# Reshaping a minibinder's interface with a flavodoxin-like protein

The target is a flavodoxin-like domain-containing protein from Methanobrevibacter.

Target sequence: MKSIIIYESIHHNNTEKIAKTIANEINAELLNVKNFNDSHRNLDDYDLVGFGSGIYYGKIHKNIKKFIENIEHMDNQKTFIFTTSGRDKKDFNKKFRDILDLNGFNVVADFNCKGFDTFGPIKLIGGINKGRPNEKDVDNAKKFSKSLLK

Starting binder sequence: MELSREEKLETVRMMADEMKKAVEEEEPEKYWKDVSDLKEENGQLVAELIQNVPSQEDAEDIADQMNDGVEAYEEAKGVSFGGLLIVPVYIPR

Predicted structure:
């Protein structure tokens, strides 16, 4: 199985930590979305494509959204998604899944993890979820990753 | 320990300033926030977050994150805003 993970991660690298964990477990190529064009990769060459993003005021990162919307439609490409967030009472993975579905990706699995977040108003208290993703979060990401190989 | 009215408003305005900084990295002129004075509507303490953002959904998402910030602040500082709700007021671009 040839796999690639495309992600965007800023601030505290929460999403990058999870992306690296999954990539290591499934032996996937790992690429920040900003470097995709310079990599000369073609998504058609992969059996599995993963997308990772942090959640910023209820939305995935604009660079991931733009990438998905600007790529040529895929032909039912097997896909998984993962997100990292601070406080979360919305199903952000549903919105992420919806834009992927519209662009020919077949999302077969999704993962969410809390992460250290200093975005916006919580900067006044030094952030929330300090230390997240932690060892248990990494273990959960590994379990998720193993489910992708079955 | 419930914050005074003045402390509630000052803190919400500081939160709005941090939110503005966090959102406007690449498009600072497209993000504008104002926080109304505190008011009471049907027994609910309210602050209006007046936003000049691309869409109503953006305004709602930002207000949601502000309310999450108030809850987080209460937990971290051991204080209360007395049930304050931040509501979006969307001004189309």
């Amino acid at each position: 199985m040839k796999s690639i993970i495309i992600y965007e991660s800023i601030h505290h690298n929460n999403t990058e930590k999870i992306a690296k964990t999954i990539a290591n477990e499934i032996n996937a190529e790992l690429l920040n979305v900003k470097n995709f064009n310079d990599s000369h990769r073609n998504l058609d060459d992969y059996d599995l494509v993963g997308f990772g993003s942090g959640i910023y005021y209820g939305k995935i990162h604009k660079n991931i959204k733009k990438f998905i919307e600007n790529i040529e439609h895929m032909d039912n490409q097997k896909t998984f998604i993962f997100t990292t967030s601070g406080r979360d009472k919305k199903d952000f993975n549903k919105k992420f899944r919806d834009i992927l579905d519209l662009n020919g990706f077949n999302v077969v699995a999704d993962f969410n993890c809390k992460g250290f977040d200093t975005f916006g108003p919580i900067k006044l208290i030094g952030g929330i979820n300090k230390g997240r993703p932690n060892e248990k979060d990494v273990d959960n990401a590994k379990k998720f990753s193993k489910s992708l190989l079955k | 320990m419930e914050l005074s009215r003045e402390e509630k408003l000052e803190t919400v305005r500081m939160m709005a300033d941090e939110m503005k900084k966090a959102v406007e990295e690449e498009e600072p002129e497209k993000y504008w926030k104002d926080v109304s004075d505190l008011k009471e509507e049907n027994g609910q303490l309210v602050a209006e977050l007046i936003q000049n953002v691309p869409s109503q959904e953006d305004a709602e998402d930002i207000a949601d994150q502000m309310n999450d910030g108030v809850e987080a602040y209460e937990e971290a500082k051991g204080v209360s805003f007395g049930g304050l709700l931040i509501v979006p007021v969307y001004i189309p671009r």

Every structure and every effect on binding described here is computed, not measured.

## Around the target's Y57 loop and R87

The first mutant makes two replacements in the binder's second helix, Q65->S and A72->Y, and is strongly disfavored by the calculation. In the starting design, binder Q65 lies against target Y57 and F119, while binder A72 only grazes target R87, I122, I125 and I128. The mutant cannot be placed reliably on the target, so there are no new contacts to read. Serine may be too short, or the rigid tyrosine ring may not fit, but the pair does not separate these possibilities. The starting design remains the incumbent, the best design so far and the one on which the next mutant is built.

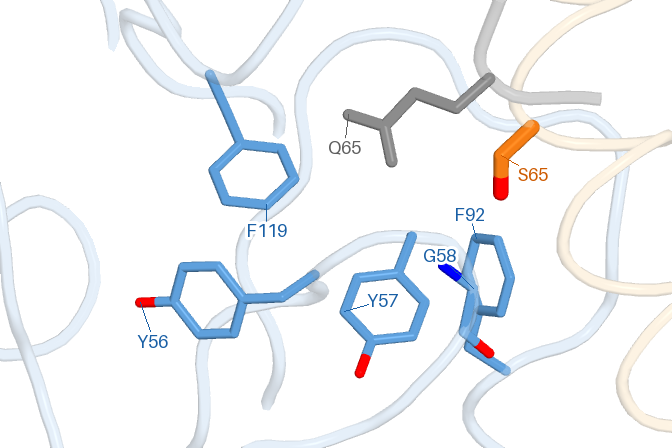
Q65->S is laid onto the earlier design's pose near target Y56, Y57 and F119, with the old side chain gray, the new one orange and target residues blue. Each close-up shows one of several predicted models, with close polar atoms joined by dashes; the text follows the consensus of the predictions, so the two can differ.

E26->F, in the binder's first helix, is predicted to be helpful. The glutamate has no stable partner on the target, whereas the phenylalanine rests against target I10, Y56, Y57 and H61. A ring suits this largely aromatic patch, and covering it is the likely source of the gain. Elsewhere, binder E18 now touches target K123 and binder E27 forms a hydrogen bond to target Y57, while binder D61 loses its salt bridge to target K59. This mutant becomes the incumbent.

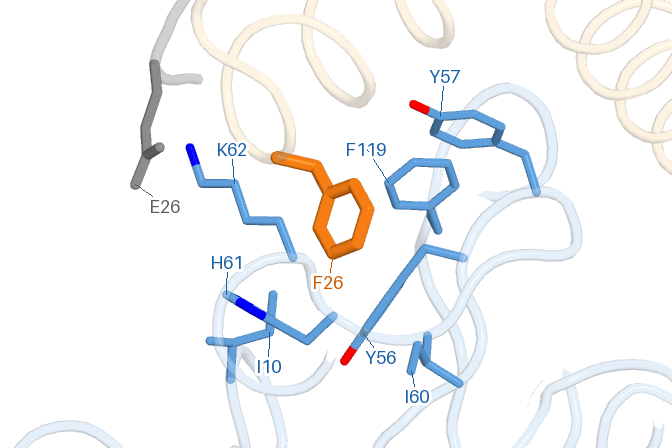
E26->F is shown among target I10, Y56, Y57 and H61, with the old binder laid onto the new pose.

Together, M14->V in the first helix and D68->Q in the second come out about level with the incumbent. Valine still reaches target L124, as methionine does. Binder D68 forms salt bridges with target R87 and K89, and the neutral glutamine keeps only a packing contact with R87. The bridges from binder D64 to target K90 and from binder E71 to target K89 also disappear. These charge pairs seem to contribute little, unless the valine offsets their loss. Neither replacement is kept.

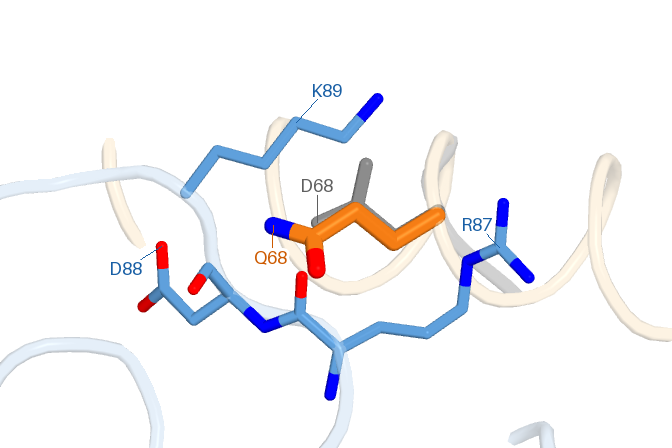
D68->Q is shown beside target R87, D88 and K89.

The calculation favors P28->G, in the binder loop just past the first helix. Proline and glycine alike only brush target K62, so the explanation probably lies with their neighbors. Binder E27 gains a salt bridge to target K59 and a backbone hydrogen bond to target K62, and binder M19 gains contact with target G120. In exchange, binder E18 leaves target K123 and binder Q65 leaves target F119. Proline restricts the backbone while glycine allows many conformations, which may let the end of the helix settle better against the target. G28 joins F26 in the incumbent.

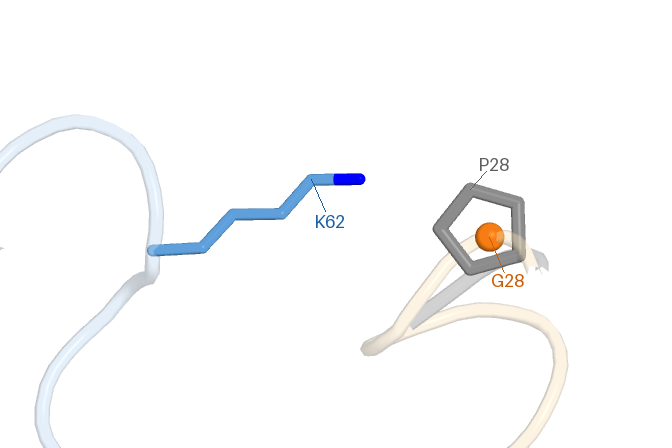
P28->G is shown next to target K62.

Q65->S, now made alone, is predicted to be harmless, though it brings no gain. Binder Q65 lies against target Y57 and hydrogen-bonds to its backbone. Serine keeps the contact without the bond, and binder M19 slips away from target G120. The hydrogen bond therefore looks dispensable. This also casts suspicion on A72->Y in the first mutant, although the incumbent has changed since then and the tyrosine has not been tested alone. Q65 stays.

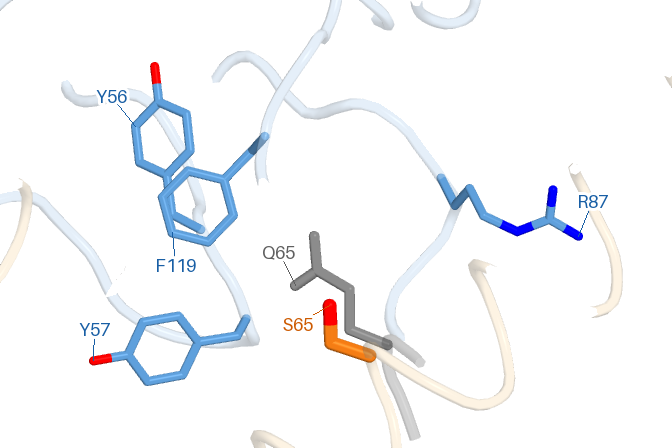
Q65->S is shown with target Y56, Y57, R87 and F119.

## The periphery and the target helix bearing L124 and I125

Reversing a charge near the start of the binder's first helix with E6->K leaves the prediction essentially unchanged. Neither side chain has a lasting contact with the target, which is consistent with a position outside the interface. The incumbent keeps E6.

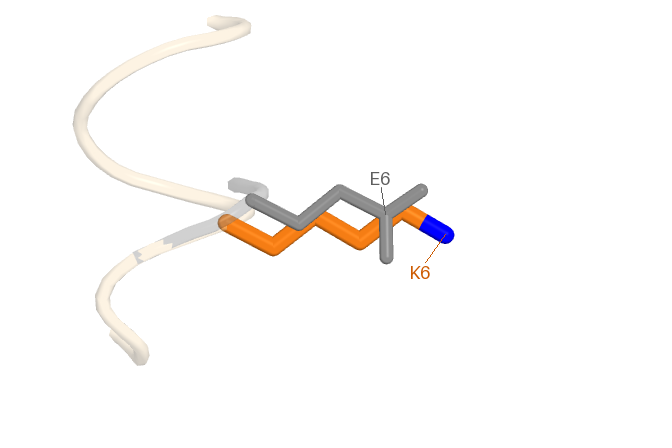
E6->K is shown with no target residue close enough to be drawn.

The mutant combining Y73->H and K77->R, both in the second helix, falls far behind in the prediction. In the incumbent, binder Y73 covers target L124 and I125, and binder K77 also leans on I125. No dependable bound arrangement emerges for the mutant. Histidine is smaller and more polar than tyrosine, and could be a poor partner for these aliphatic side chains. Arginine arrives at the same time, however, so the loss cannot be assigned to either replacement. Both are dropped.

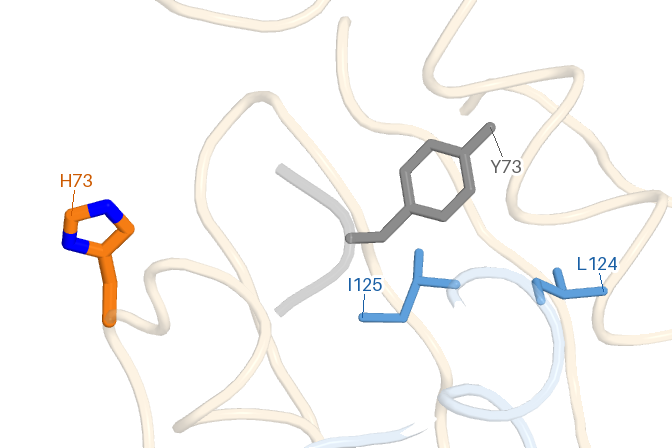
Y73->H is laid onto the earlier design's pose beside target L124 and I125.

## The edges at target I60 and I128

E27->Q in the first helix, paired with A72->K in the second, comes out ahead in the prediction. Binder E27 has a hydrogen bond to target Y57, a salt bridge to K59 and a backbone hydrogen bond to K62. Glutamine trades these for a hydrogen bond to the backbone of target I60. At binder position 72, where alanine hardly reaches the target, lysine lies along target I122 and I128. Although its tip is charged, lysine has a flexible hydrocarbon stem that can serve as a nonpolar surface.

The surroundings shift as well. Binder F26 reaches target I60, binder D61 recovers its bridge to target K59, and binder Q65 hydrogen-bonds to target R87. Meanwhile, binder E18 parts from target L124 and binder D68 loses its bridge to target K89. Either replacement, or both, could account for the gain, and they enter the incumbent together.

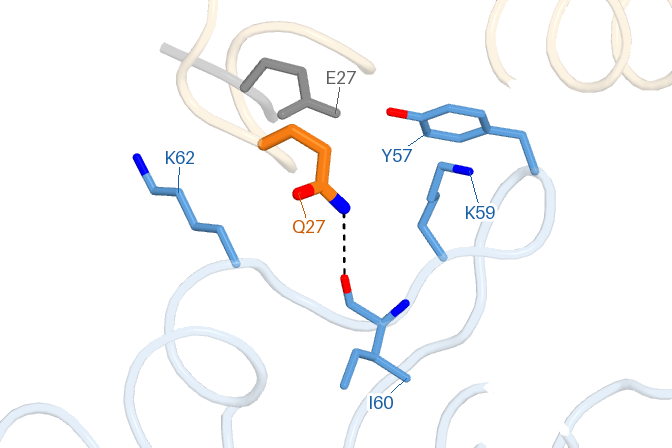
E27->Q is shown with target Y57, K59, I60 and K62.

Changing position 27 again, with Q27->R, is disfavored by the calculation. The hydrogen bond to the backbone of target I60 gives way to one with target Y57 and a backbone hydrogen bond to target K62, much like those the glutamate made. Nonpolar contacts also lapse, between binder M19 and target G120, binder V23 and target F119, and binder F26 and target I10. A long, positive side chain near target K59 and K62 may nudge the first helix out of its preferred position. Q27 is retained.

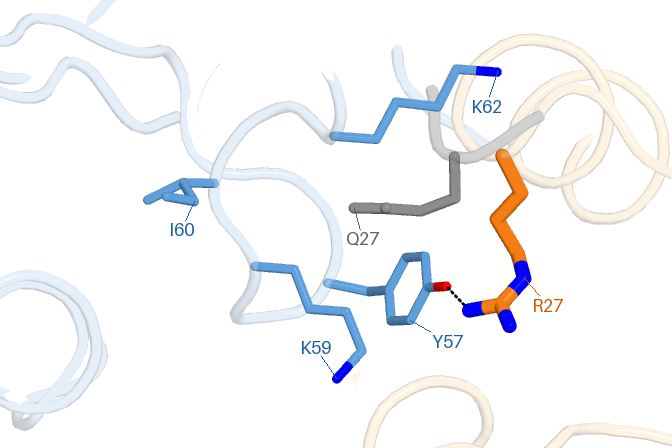
Q27->R is shown with target Y57, K59, I60 and K62.

## The nonpolar stretch from target F119 to I125

M15->A, in the binder's first helix, is predicted to be harmful. Methionine spans target P121 and L124, but alanine reaches only P121. Binder E18 regains contact with L124 and binder Q27 adds a backbone hydrogen bond to target K62, yet these apparently do not make up for the missing nonpolar bulk. The incumbent is unchanged.

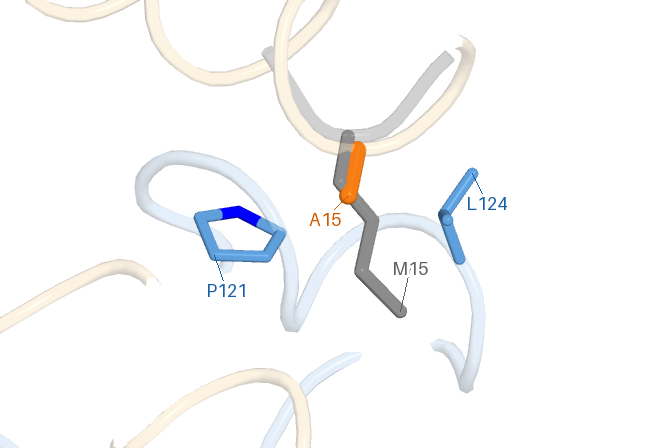
M15->A is shown against target P121 and L124.

Y73->G comes out far behind the incumbent. It removes the binder ring that lies over target L124 and I125, and the calculation no longer settles on a trustworthy complex. Because this replacement is made alone, it shows that position 73 matters in the prediction. Lost packing is a likely cause, and glycine's tendency to destabilize helices may add to it. The same flexibility that seems useful in the loop at binder position 28 can be a liability within a helix. Y73 stays.

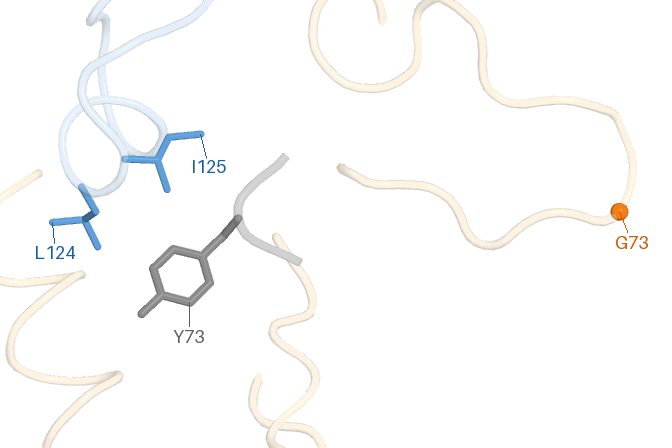
Y73->G is laid onto the earlier design's pose near target L124 and I125.

The calculation strongly disfavors M19->I, in the first helix. Binder M19 sits among target Y57, F119, G120 and P121, linking the Y57 loop to the nonpolar stretch. Isoleucine keeps only Y57 and P121. Binder A22 and V23 also lose target F119, with A22 now meeting Y57 instead. Target K123 gains a salt bridge with binder E18 but also lies close to the like charge of binder K21. Isoleucine is hydrophobic too, but it branches near the backbone and probably cannot follow the path of the longer, more flexible methionine. The replacement is discarded.

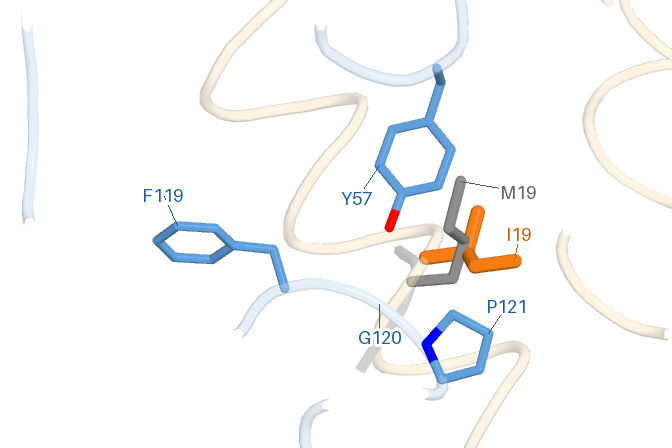
M19->I is shown among target Y57, F119, G120 and P121.

M15->F together with D68->I is predicted to be very harmful. Phenylalanine touches target P121 and L124, just as methionine does. Isoleucine stays against target R87 and reaches I128, but cannot form the aspartate's salt bridge. Elsewhere, binder M19 loses target G120, binder Q27 loses its bond to target I60, and binder D61 loses target Y57.

The missing salt bridge is an incomplete explanation, since the earlier mutant containing D68->Q also lacks it and holds level. A rigid ring at position 15 or a branched residue at 68 might shift the helices, but the contacts do not reveal which is responsible. Neither is carried forward.

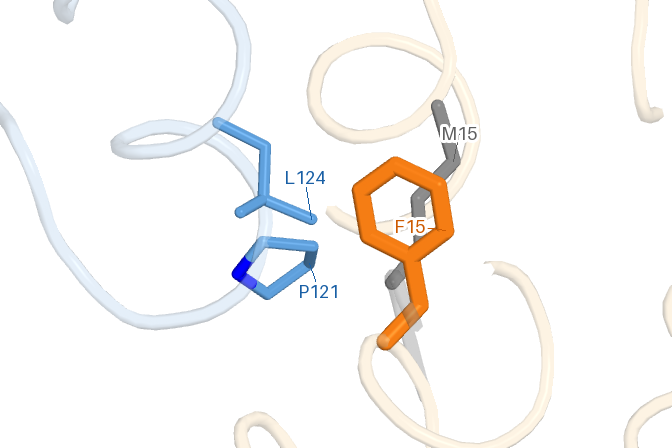
M15->F is shown against target P121 and L124.

## Along the binder's second helix

With D58->G, the design drops far behind in the prediction. Binder D58 forms a salt bridge with target K59, whereas glycine makes no consistent contact. The contact of binder M19 with target G120 and the hydrogen bond from binder Q65 to target R87 vanish too. This charge pair may matter more than those around target R87 and K89, but glycine may also loosen the helix, and this mutant cannot distinguish the two effects. The incumbent keeps D58.

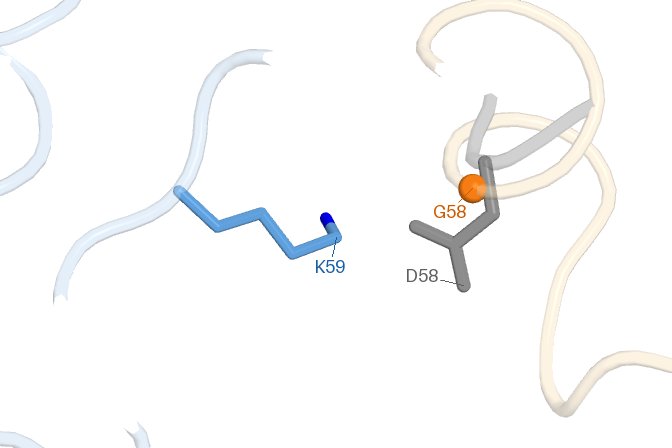
D58->G is shown beside target K59.

Y73->F is predicted to be harmless, coming out about even with the incumbent. Phenylalanine covers target L124 and I125 as tyrosine does, so the hydroxyl group appears unnecessary. Set beside the large losses with glycine and with the histidine-containing pair, this suggests that the site calls for a sizable nonpolar ring. With no gain, the replacement is not adopted.

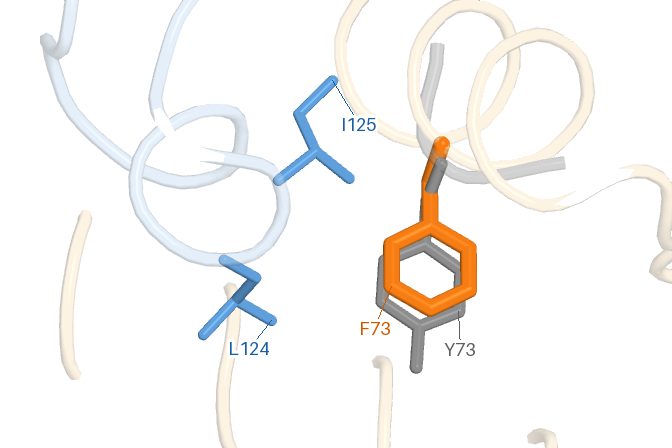
Y73->F is shown against target L124 and I125.

## The whole interface

The best design overall carries E26->F, E27->Q, P28->G and A72->K. It comes out far ahead of the starting design in the prediction, and its interface is modelled with confidence.

Final binder sequence: MELSREEKLETVRMMADEMKKAVEEFQGEKYWKDVSDLKEENGQLVAELIQNVPSQEDAEDIADQMNDGVEKYEEAKGVSFGGLLIVPVYIPR

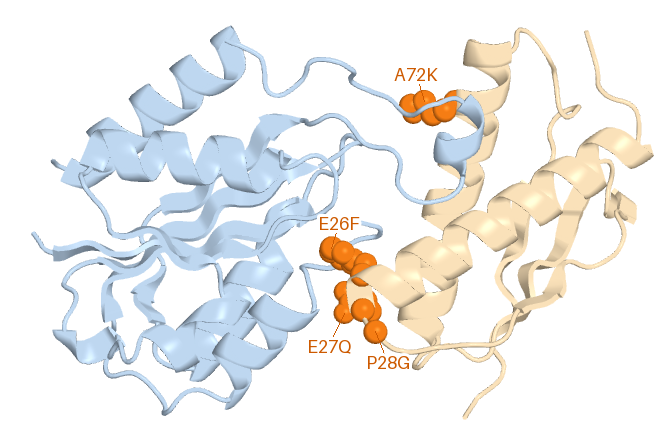
The whole final complex is shown with the target pale blue, the binder pale orange and the side chains that differ from the start as orange spheres.

The predictions favor a binder that covers both the aromatic patch around target Y56 and Y57 and the nonpolar stretch from target F119 to I125. On the binder's first helix, that means an aromatic ring at position 26, a long unbranched methionine at 19, and a side chain at 15 that reaches both target P121 and L124, as methionine does. On the second helix, they favor tyrosine or phenylalanine at 73 over target L124 and I125, and keeping the aspartate at 58 opposite target K59.

Around this core, the predictions prefer glycine to proline in the binder's loop at 28. They also favor a neutral glutamine at 27 in combination with a lysine at 72 that lies along target I122 and I128. Binder positions 6 and 65 tolerate the single replacements tried, and 14 and 68 tolerate valine and glutamine as a pair.

The changes to avoid in the binder, according to the calculation, are glycine at helical positions 58 and 73, isoleucine at 19, alanine at 15 and arginine at 27. The pairs Q65->S with A72->Y, Y73->H with K77->R, and M15->F with D68->I are also strongly disfavored, though no single member is shown to be the cause.